# A minibinder against a Prochlorococcus aldo/keto reductase

A loop tryptophan near the amino terminus marked the binding site on this target, an aldo/keto reductase family protein from Prochlorococcus. A 63-residue minibinder laid its first helix against that ring and its second against a neighbouring hydrophobic surface.

Target sequence: MKKRIGLGTWSWGNKIFWNYQSTNDDDLRETYDEALKRGFDLIDTADSYGTGNLEGRSELLIGKFLLNTSSAKKKRIQVATKLAPYPWRIGHRGFNKPFLKSLERLNNKLDIVQLHWSTAKYNPWQELGLLNNLCDLKDQGFDFQIGLSNIGPKRLTKLINFLATRDQSLKSVQIQFSLLAPDLGKQYQVKKICEENNIDFFAYSPLSFGILCIDPDKEENKEKSFIRNSLFENYKKPTYELRRCLKRIAHQRSVSQAQVAINWCCYQGTIPLVGMRKKSQVIDISNVFNWNLKKNEFKVLQEVSKKCLKKMPKNPFSSN

Starting binder: SIFKNLTESQFWSVFLLIDDFLTMVGGDPDDKEDREGLRKLLKKQFPDDDGFDEFWDRYERVR

Here is the predicted structure of the unmutated complex.
Amino acid sequence: MKKRIGLGTWSWGNKIFWNYQSTNDDDLRETYDEALKRGFDLIDTADSYGTGNLEGRSELLIGKFLLNTSSAKKKRIQVATKLAPYPWRIGHRGFNKPFLKSLERLNNKLDIVQLHWSTAKYNPWQELGLLNNLCDLKDQGFDFQIGLSNIGPKRLTKLINFLATRDQSLKSVQIQFSLLAPDLGKQYQVKKICEENNIDFFAYSPLSFGILCIDPDKEENKEKSFIRNSLFENYKKPTYELRRCLKRIAHQRSVSQAQVAINWCCYQGTIPLVGMRKKSQVIDISNVFNWNLKKNEFKVLQEVSKKCLKKMPKNPFSSN
Amino acid sequence: SIFKNLTESQFWSVFLLIDDFLTMVGGDPDDKEDREGLRKLLKKQFPDDDGFDEFWDRYERVR
């Protein structure tokens, strides 16, 4: 099975946690172009990506960049979005308007539509109606595949069976999956269900918001955001041994820590969705296609990750 | 102002952004202490945004 890596676009239009400004758009275009050049075949977005009045900005940027993308390159990529099940989006029509808006923003290149999170805990009927709406849209002739995001193993099984009654299968399931993901037991159960049903597993936040990339031997903090700086300082100590393990493997192979963390996802048959905002990040991450983790490296990472998770603070922002 | 004069859809997209961030960094959006920790940092990050307090009151109220 060939490795696949997706371009995550959560930061595209994100003013709160990534300081997005439209002056960054040239860098994002270069990132997009380089990703397609380097063999990334998946772009992940959502209708909610974009802070406040920039709602939908990630989709708009992708649609803009698609205008200069050749038909041949477009056929080699998939664009996956997510539609948020907001409280007013209910029933068999609740996704009609947001679907059409996403399709418009993406300039008609939309291959996968994902329910952004499961409503099972508070309104299990809502997600059934919305998934039925997506099935109706496919019956009307719209050409896309259905996916899920942020779902547990029990509900996933139920929704697979529900979609089968409409002669539909899931294309993808997207959940948090990384060396620092807090509940890997349920993630592994979801992964097993995906394998048994031939569903693509999209691993989001595979670099744990960049924490896994911090060099354990450097004290310099380049972070300018108060939020990101507070997070990194709070987690530097408990993640130290894991980051040292990542660095050791990276040094032995002359690659980055980021590449090791991403290859940990790929080793397990998942498709990591990597957030990238610069061309240089794409060049670095694309080298993951050229090497594989060894079994002993994977086992060491598993052991150190388990120890690290036991040391993680309960509150990510309780630093002093 | 990032937080002022939001439509219903824009409000909920920012709500989602905050909850997703908390989840991504190992927090629990259902835990008030985790939310309060982030509130303080957001206030510090955007000290001149006069819509933030009203936004946060609503964010807490609709939970």

All structures and effects on binding were computed predictions, not measurements. Each mutant carried two changes to the binder and was compared with the working design, the best found up to then.

## Leucine 17 to tryptophan, glutamine 45 to leucine

This mutant registered a large fall in predicted affinity. Binder Leu17 had nestled among target Trp10, Asn14, Ile16 and Phe17, while binder Gln45 hydrogen-bonded to target Ser225 and the Phe226 backbone. The mutant could not be placed reliably, leaving crowding and lost hydrogen bonds as conjectures.

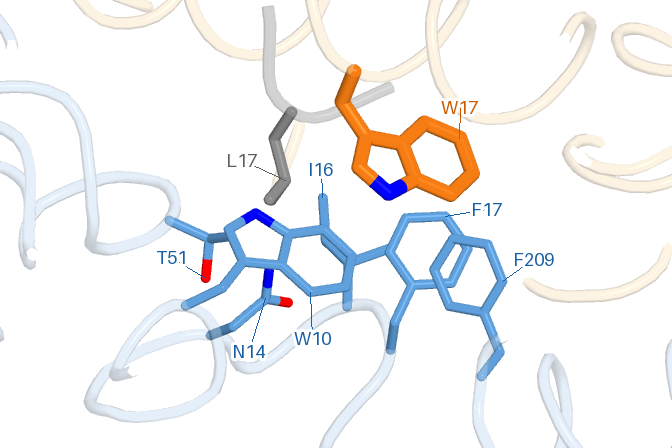
Leucine 17 to tryptophan near target Trp10 and Phe17, with the old side chain gray, the new orange and the target blue. The close-ups each come from a single predicted structure, whose polar contacts are dashed; the text follows the consensus of the predictions, so the two can differ.

## Glutamate 8 to alanine, leucine 17 to proline

Modelled binding moved sharply downward. Binder Ala8 rested on target Trp88, but of leucine's four partners the proline kept only target Phe17. Lacking an amide hydrogen, proline may also have strained the first helix.

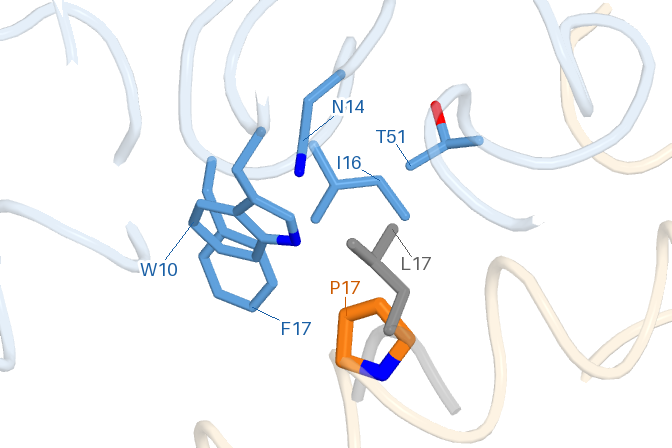
Leucine 17 to proline near target Trp10, Ile16 and Phe17.

## Serine 13 to histidine, leucine 17 to alanine

These changes seemed strongly unfavorable to predicted binding. Binder His13 gained a hydrogen bond to target Tyr86, but the alanine only grazed target Phe17 and Thr51. The lost leucine packing may have outweighed the new bond.

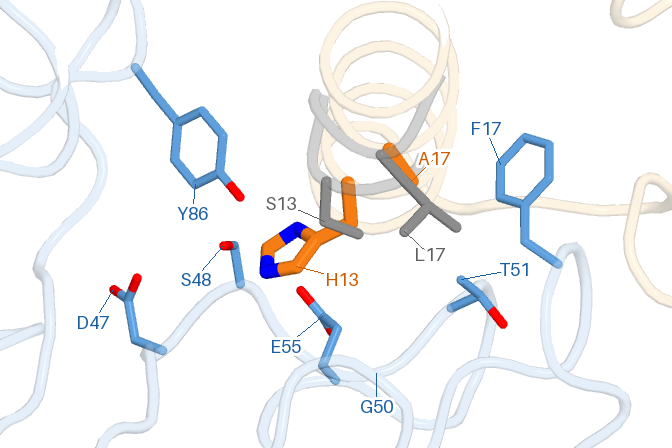
Serine 13 to histidine and leucine 17 to alanine near target Phe17, Thr51 and Tyr86.

## Valine 25 to methionine, lysine 44 to methionine

The mutant's predicted affinity decreased. Binder Met25 traded target Pro316 for packing on Tyr235 and Phe317, and binder Met44 stayed against target Phe226. Next door, binder Gln45 lost its bond to the target backbone, a possible cost.

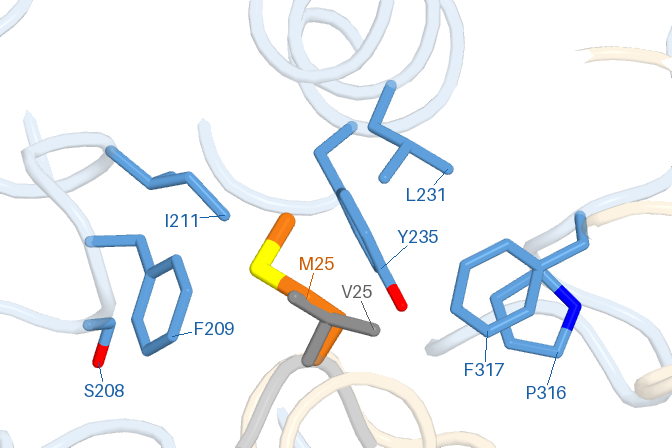
Valine 25 to methionine near target Phe209, Leu231 and Tyr235.

## Phenylalanine 3 to leucine, glutamine 45 to asparagine

The computed result was a steep decline from the working design. Binder Phe3 had covered target Ile16, and asparagine has less reach than glutamine for hydrogen bonding. No dependable arrangement emerged to show which change mattered.

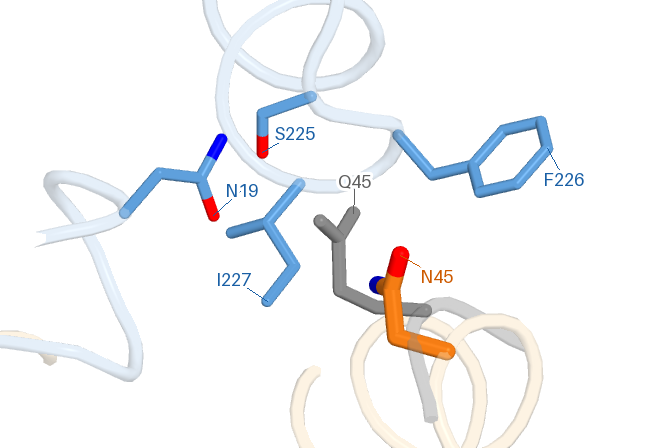
Glutamine 45 to asparagine, laid onto the earlier pose, near target Ser225 and Phe226.

## Glutamine 10 to arginine, glycine 27 to serine

Carrying these changes, the modelled complex appeared much less stable. Binder Arg10 reached target Glu55 without forming a salt bridge, and the serine merely brushed target residues 314 to 316. Binder Phe21 lost contact with target Trp10, and replacing a flexible loop glycine may also have hurt.

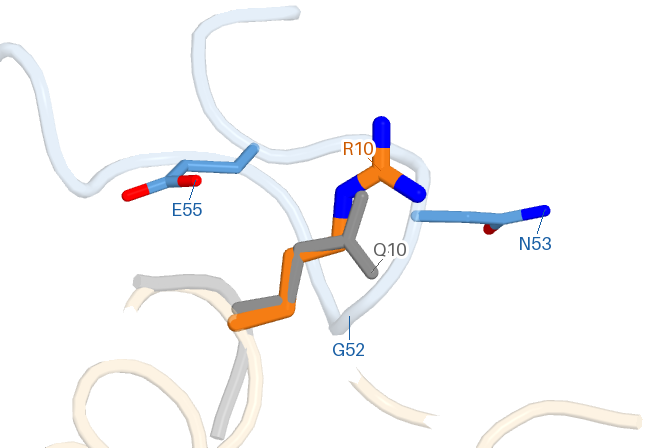
Glutamine 10 to arginine near target Gly52, Asn53 and Glu55.

## Phenylalanine 15 to alanine, leucine 17 to glutamine

This mutant registered a rise in predicted affinity and became the working design. Binder Gln17 exchanged leucine's largely nonpolar contacts for hydrogen bonds to target Thr51 and the Gly50 backbone, suggesting that an amide suited this loop. Binder position 15 had no steady target contact before or after, although a contribution from it could not be excluded.

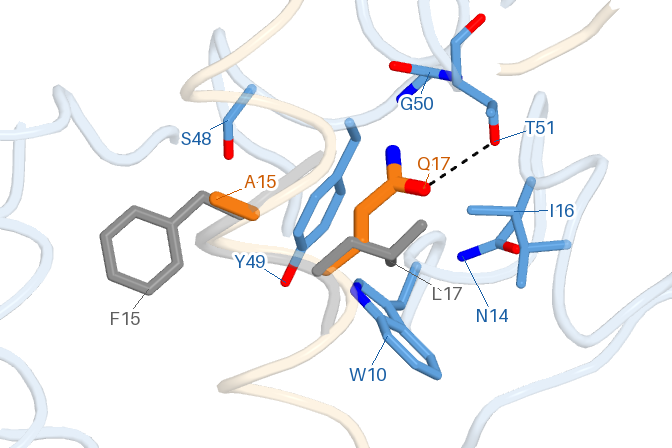
Leucine 17 to glutamine and phenylalanine 15 to alanine, with target Trp10, Gly50 and Thr51.

## Phenylalanine 3 to glycine, leucine 6 to isoleucine

In the model, binding moved far below that of the working design. Neither new residue touched the target steadily, and binder Ile2 let go of target Lys15 and Ile16. The binder's amino-terminal loop had apparently lost its hydrophobic hold.

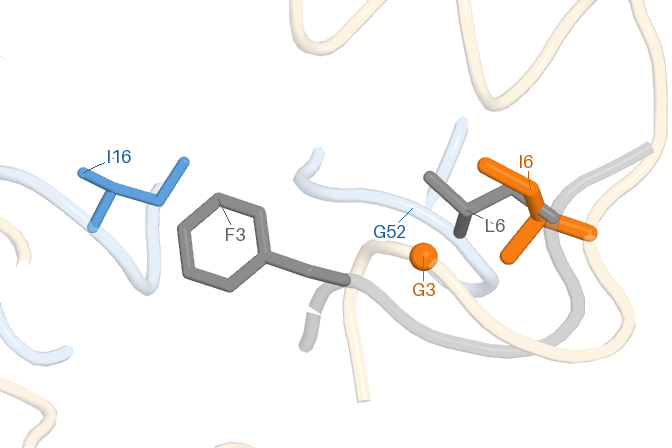
Phenylalanine 3 to glycine and leucine 6 to isoleucine, with target Ile16 and Gly52.

## Glutamate 8 to tryptophan, aspartate 34 to leucine

The pair seemed inconsequential for predicted binding and was not kept. Binder Trp8 lay against target Trp88, as glutamate had. Binder Leu34 added target Pro316 and Phe317, but binder Val25 lost target Phe209 and Pro316, so gains and losses perhaps cancelled.

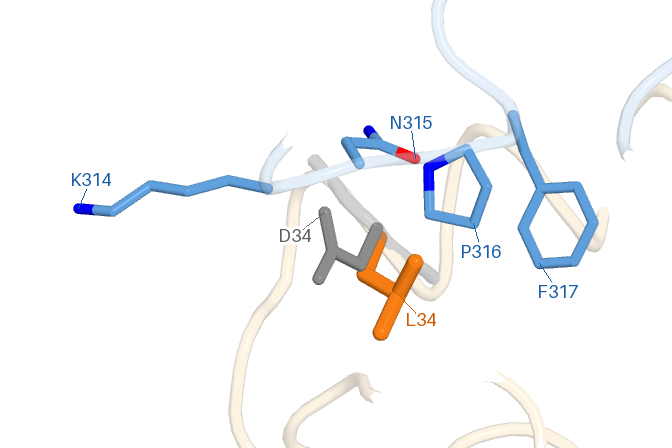
Aspartate 34 to leucine near target Asn315, Pro316 and Phe317.

## Leucine 41 to methionine, leucine 42 to proline

The mutant's computed affinity decreased greatly. Both positions kept their partners, including target Ile227, so their contacts did not explain the fall. Proline plausibly destabilized the second helix.

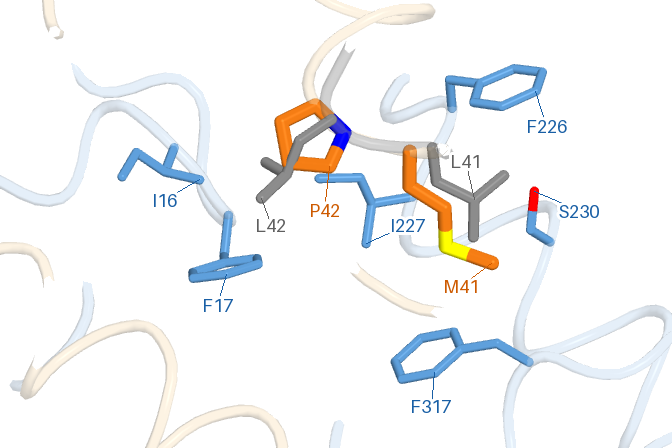
Leucine 41 to methionine and leucine 42 to proline near target Ile227, Ser230 and Phe317.

## Phenylalanine 3 to arginine, glutamine 45 to tryptophan

The prediction was a severe decline in affinity, with no trustworthy placement of the binder. A charge beside target Ile16 and a bulky ring replacing the amide at target Ser225 were both possible causes.

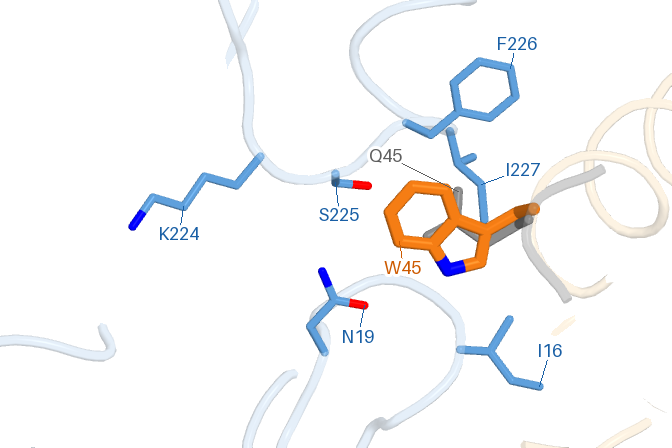
Glutamine 45 to tryptophan near target Ile16, Ser225 and Ile227.

## Leucine 16 to phenylalanine, methionine 24 to proline

With this pair, the predicted complex appeared far less stable. Binder Phe16 retained target Trp117, whereas the proline gave up methionine's contacts with target Trp10 and Ser205. Binder Thr23 also lost its backbone bond to target Gln176, consistent with a disturbed helix end.

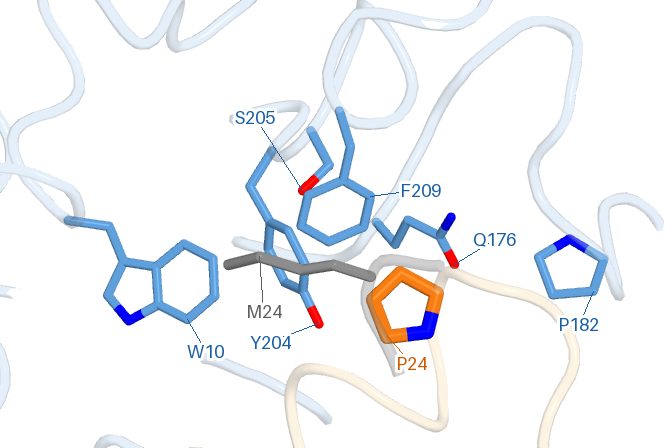
Methionine 24 to proline near target Trp10, Gln176 and Phe209.

## Glutamine 17 to tyrosine, leucine 22 to histidine

This mutant registered a fall in predicted affinity. Binder Tyr17 bonded to the backbones of target Trp10 and Gly50 but no longer to Thr51, while binder His22 settled against target Phe317. The extra packing possibly failed to repay the loss of the amide.

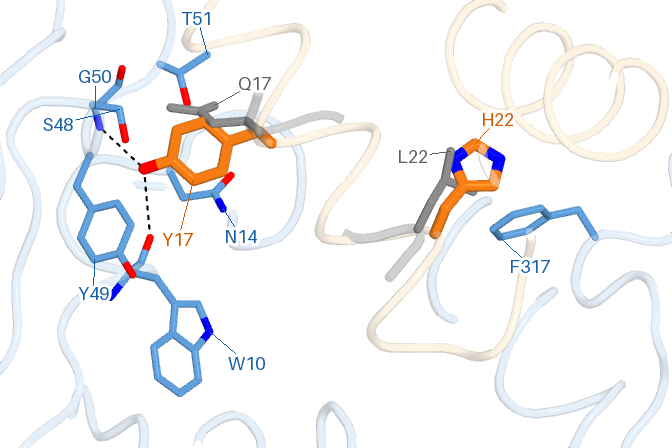
Glutamine 17 to tyrosine and leucine 22 to histidine near target Gly50, Thr51 and Phe317.

## Tryptophan 12 to tyrosine, aspartate 34 to asparagine

Modelled binding moved upward, and both changes entered the working design. Their partners were unchanged: target Tyr86, Pro87 and Trp88 for the tyrosine, and target Asn315 for the asparagine. Elsewhere, binder Gln17 gained a bond to the backbone of target Ser48. The smaller ring may have let the helix reseat, though removing aspartate's charge could equally have helped.

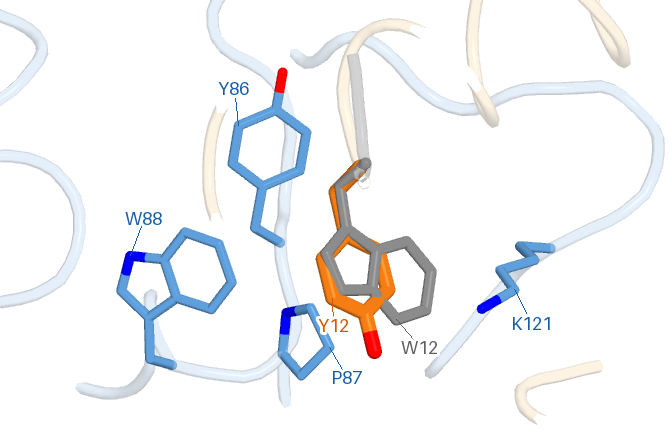
Tryptophan 12 to tyrosine near target Tyr86, Pro87 and Trp88.

## Phenylalanine 21 to leucine, glutamine 45 to histidine

These changes seemed unfavorable to computed binding. Binder Leu21 kept four of the ring's five partners but missed target Phe317. Binder His45 leaned on target Phe226, without glutamine's bonds to target Ser225 and the Ile16 backbone. Either loss could have been responsible.

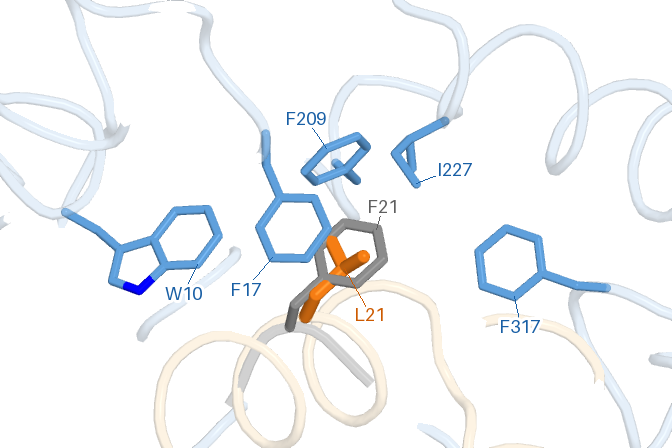
Phenylalanine 21 to leucine near target Trp10, Phe209 and Phe317.

## Serine 13 to asparagine, leucine 38 to methionine

The mutant's predicted affinity decreased. Binder Asn13 bonded to the backbones of target Ser48, Gly50 and Gly52, and binder Met38 kept leucine's partners, so these contacts offered no explanation. Binder Leu16 did shift from target His116 and Ser118 to Trp117, perhaps reflecting a poorer fit.

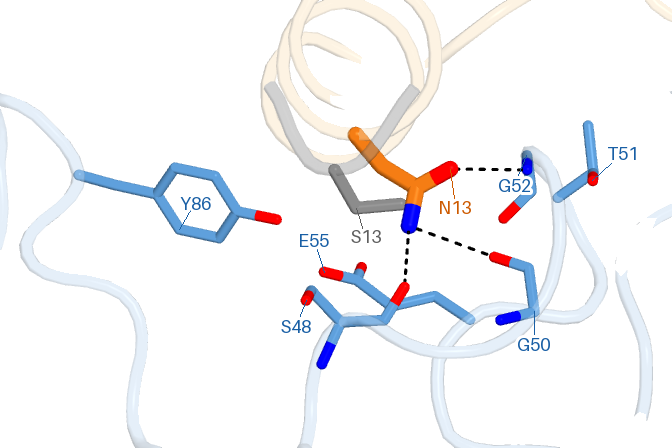
Serine 13 to asparagine near target Ser48, Gly50 and Gly52.

## Leucine 16 to methionine, glutamine 45 to glycine

The computed result was a decline from the working design. Binder Met16 exchanged target Ser118 for Trp117, and the glycine only skimmed target Phe226. Losing both of glutamine's hydrogen bonds, and putting glycine in a helix, probably contributed.

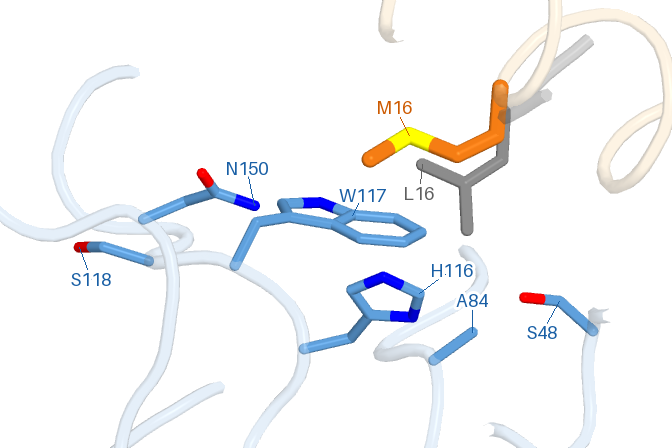
Leucine 16 to methionine near target His116, Trp117 and Ser118.

## The resulting design

The best design combined tryptophan 12 to tyrosine, phenylalanine 15 to alanine, leucine 17 to glutamine and aspartate 34 to asparagine. It was predicted to bind far better than the start, through a confidently modelled interface.

Final binder: SIFKNLTESQFYSVALQIDDFLTMVGGDPDDKENREGLRKLLKKQFPDDDGFDEFWDRYERVR

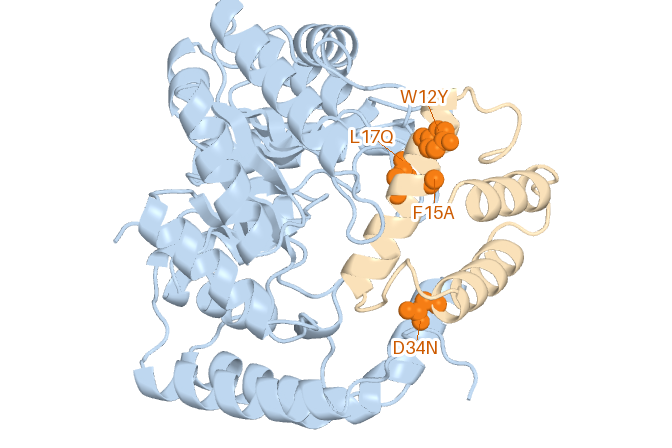
The whole final complex, with the target pale blue, the binder pale orange and the changed side chains as orange spheres.

## What the target wanted from a binder

The predictions favored a hydrophobic core flanked by two hydrogen-bonding amides. Binder Phe21, Met24, Val25, Leu38, Leu41 and Leu42 covered the surface formed by target Trp10, Phe17, Phe209, Ile227 and Phe317. On one side, binder Gln17 bonded to the target loop from Ser48 to Thr51. On the other, binder Gln45 held target Ser225, and every mutant replacing it fared worse. The preferred binder also had Phe3 on target Ile16, Tyr12 on target Tyr86 to Trp88, a neutral Asn34 beside target Asn315, and a small serine at its own position 13.

Because changes came in pairs, these assignments remained inferences. The predictions argued against proline in either interface helix, against stripping the amino-terminal loop of its aromatic ring, and against enlarging side chains merely to add contacts.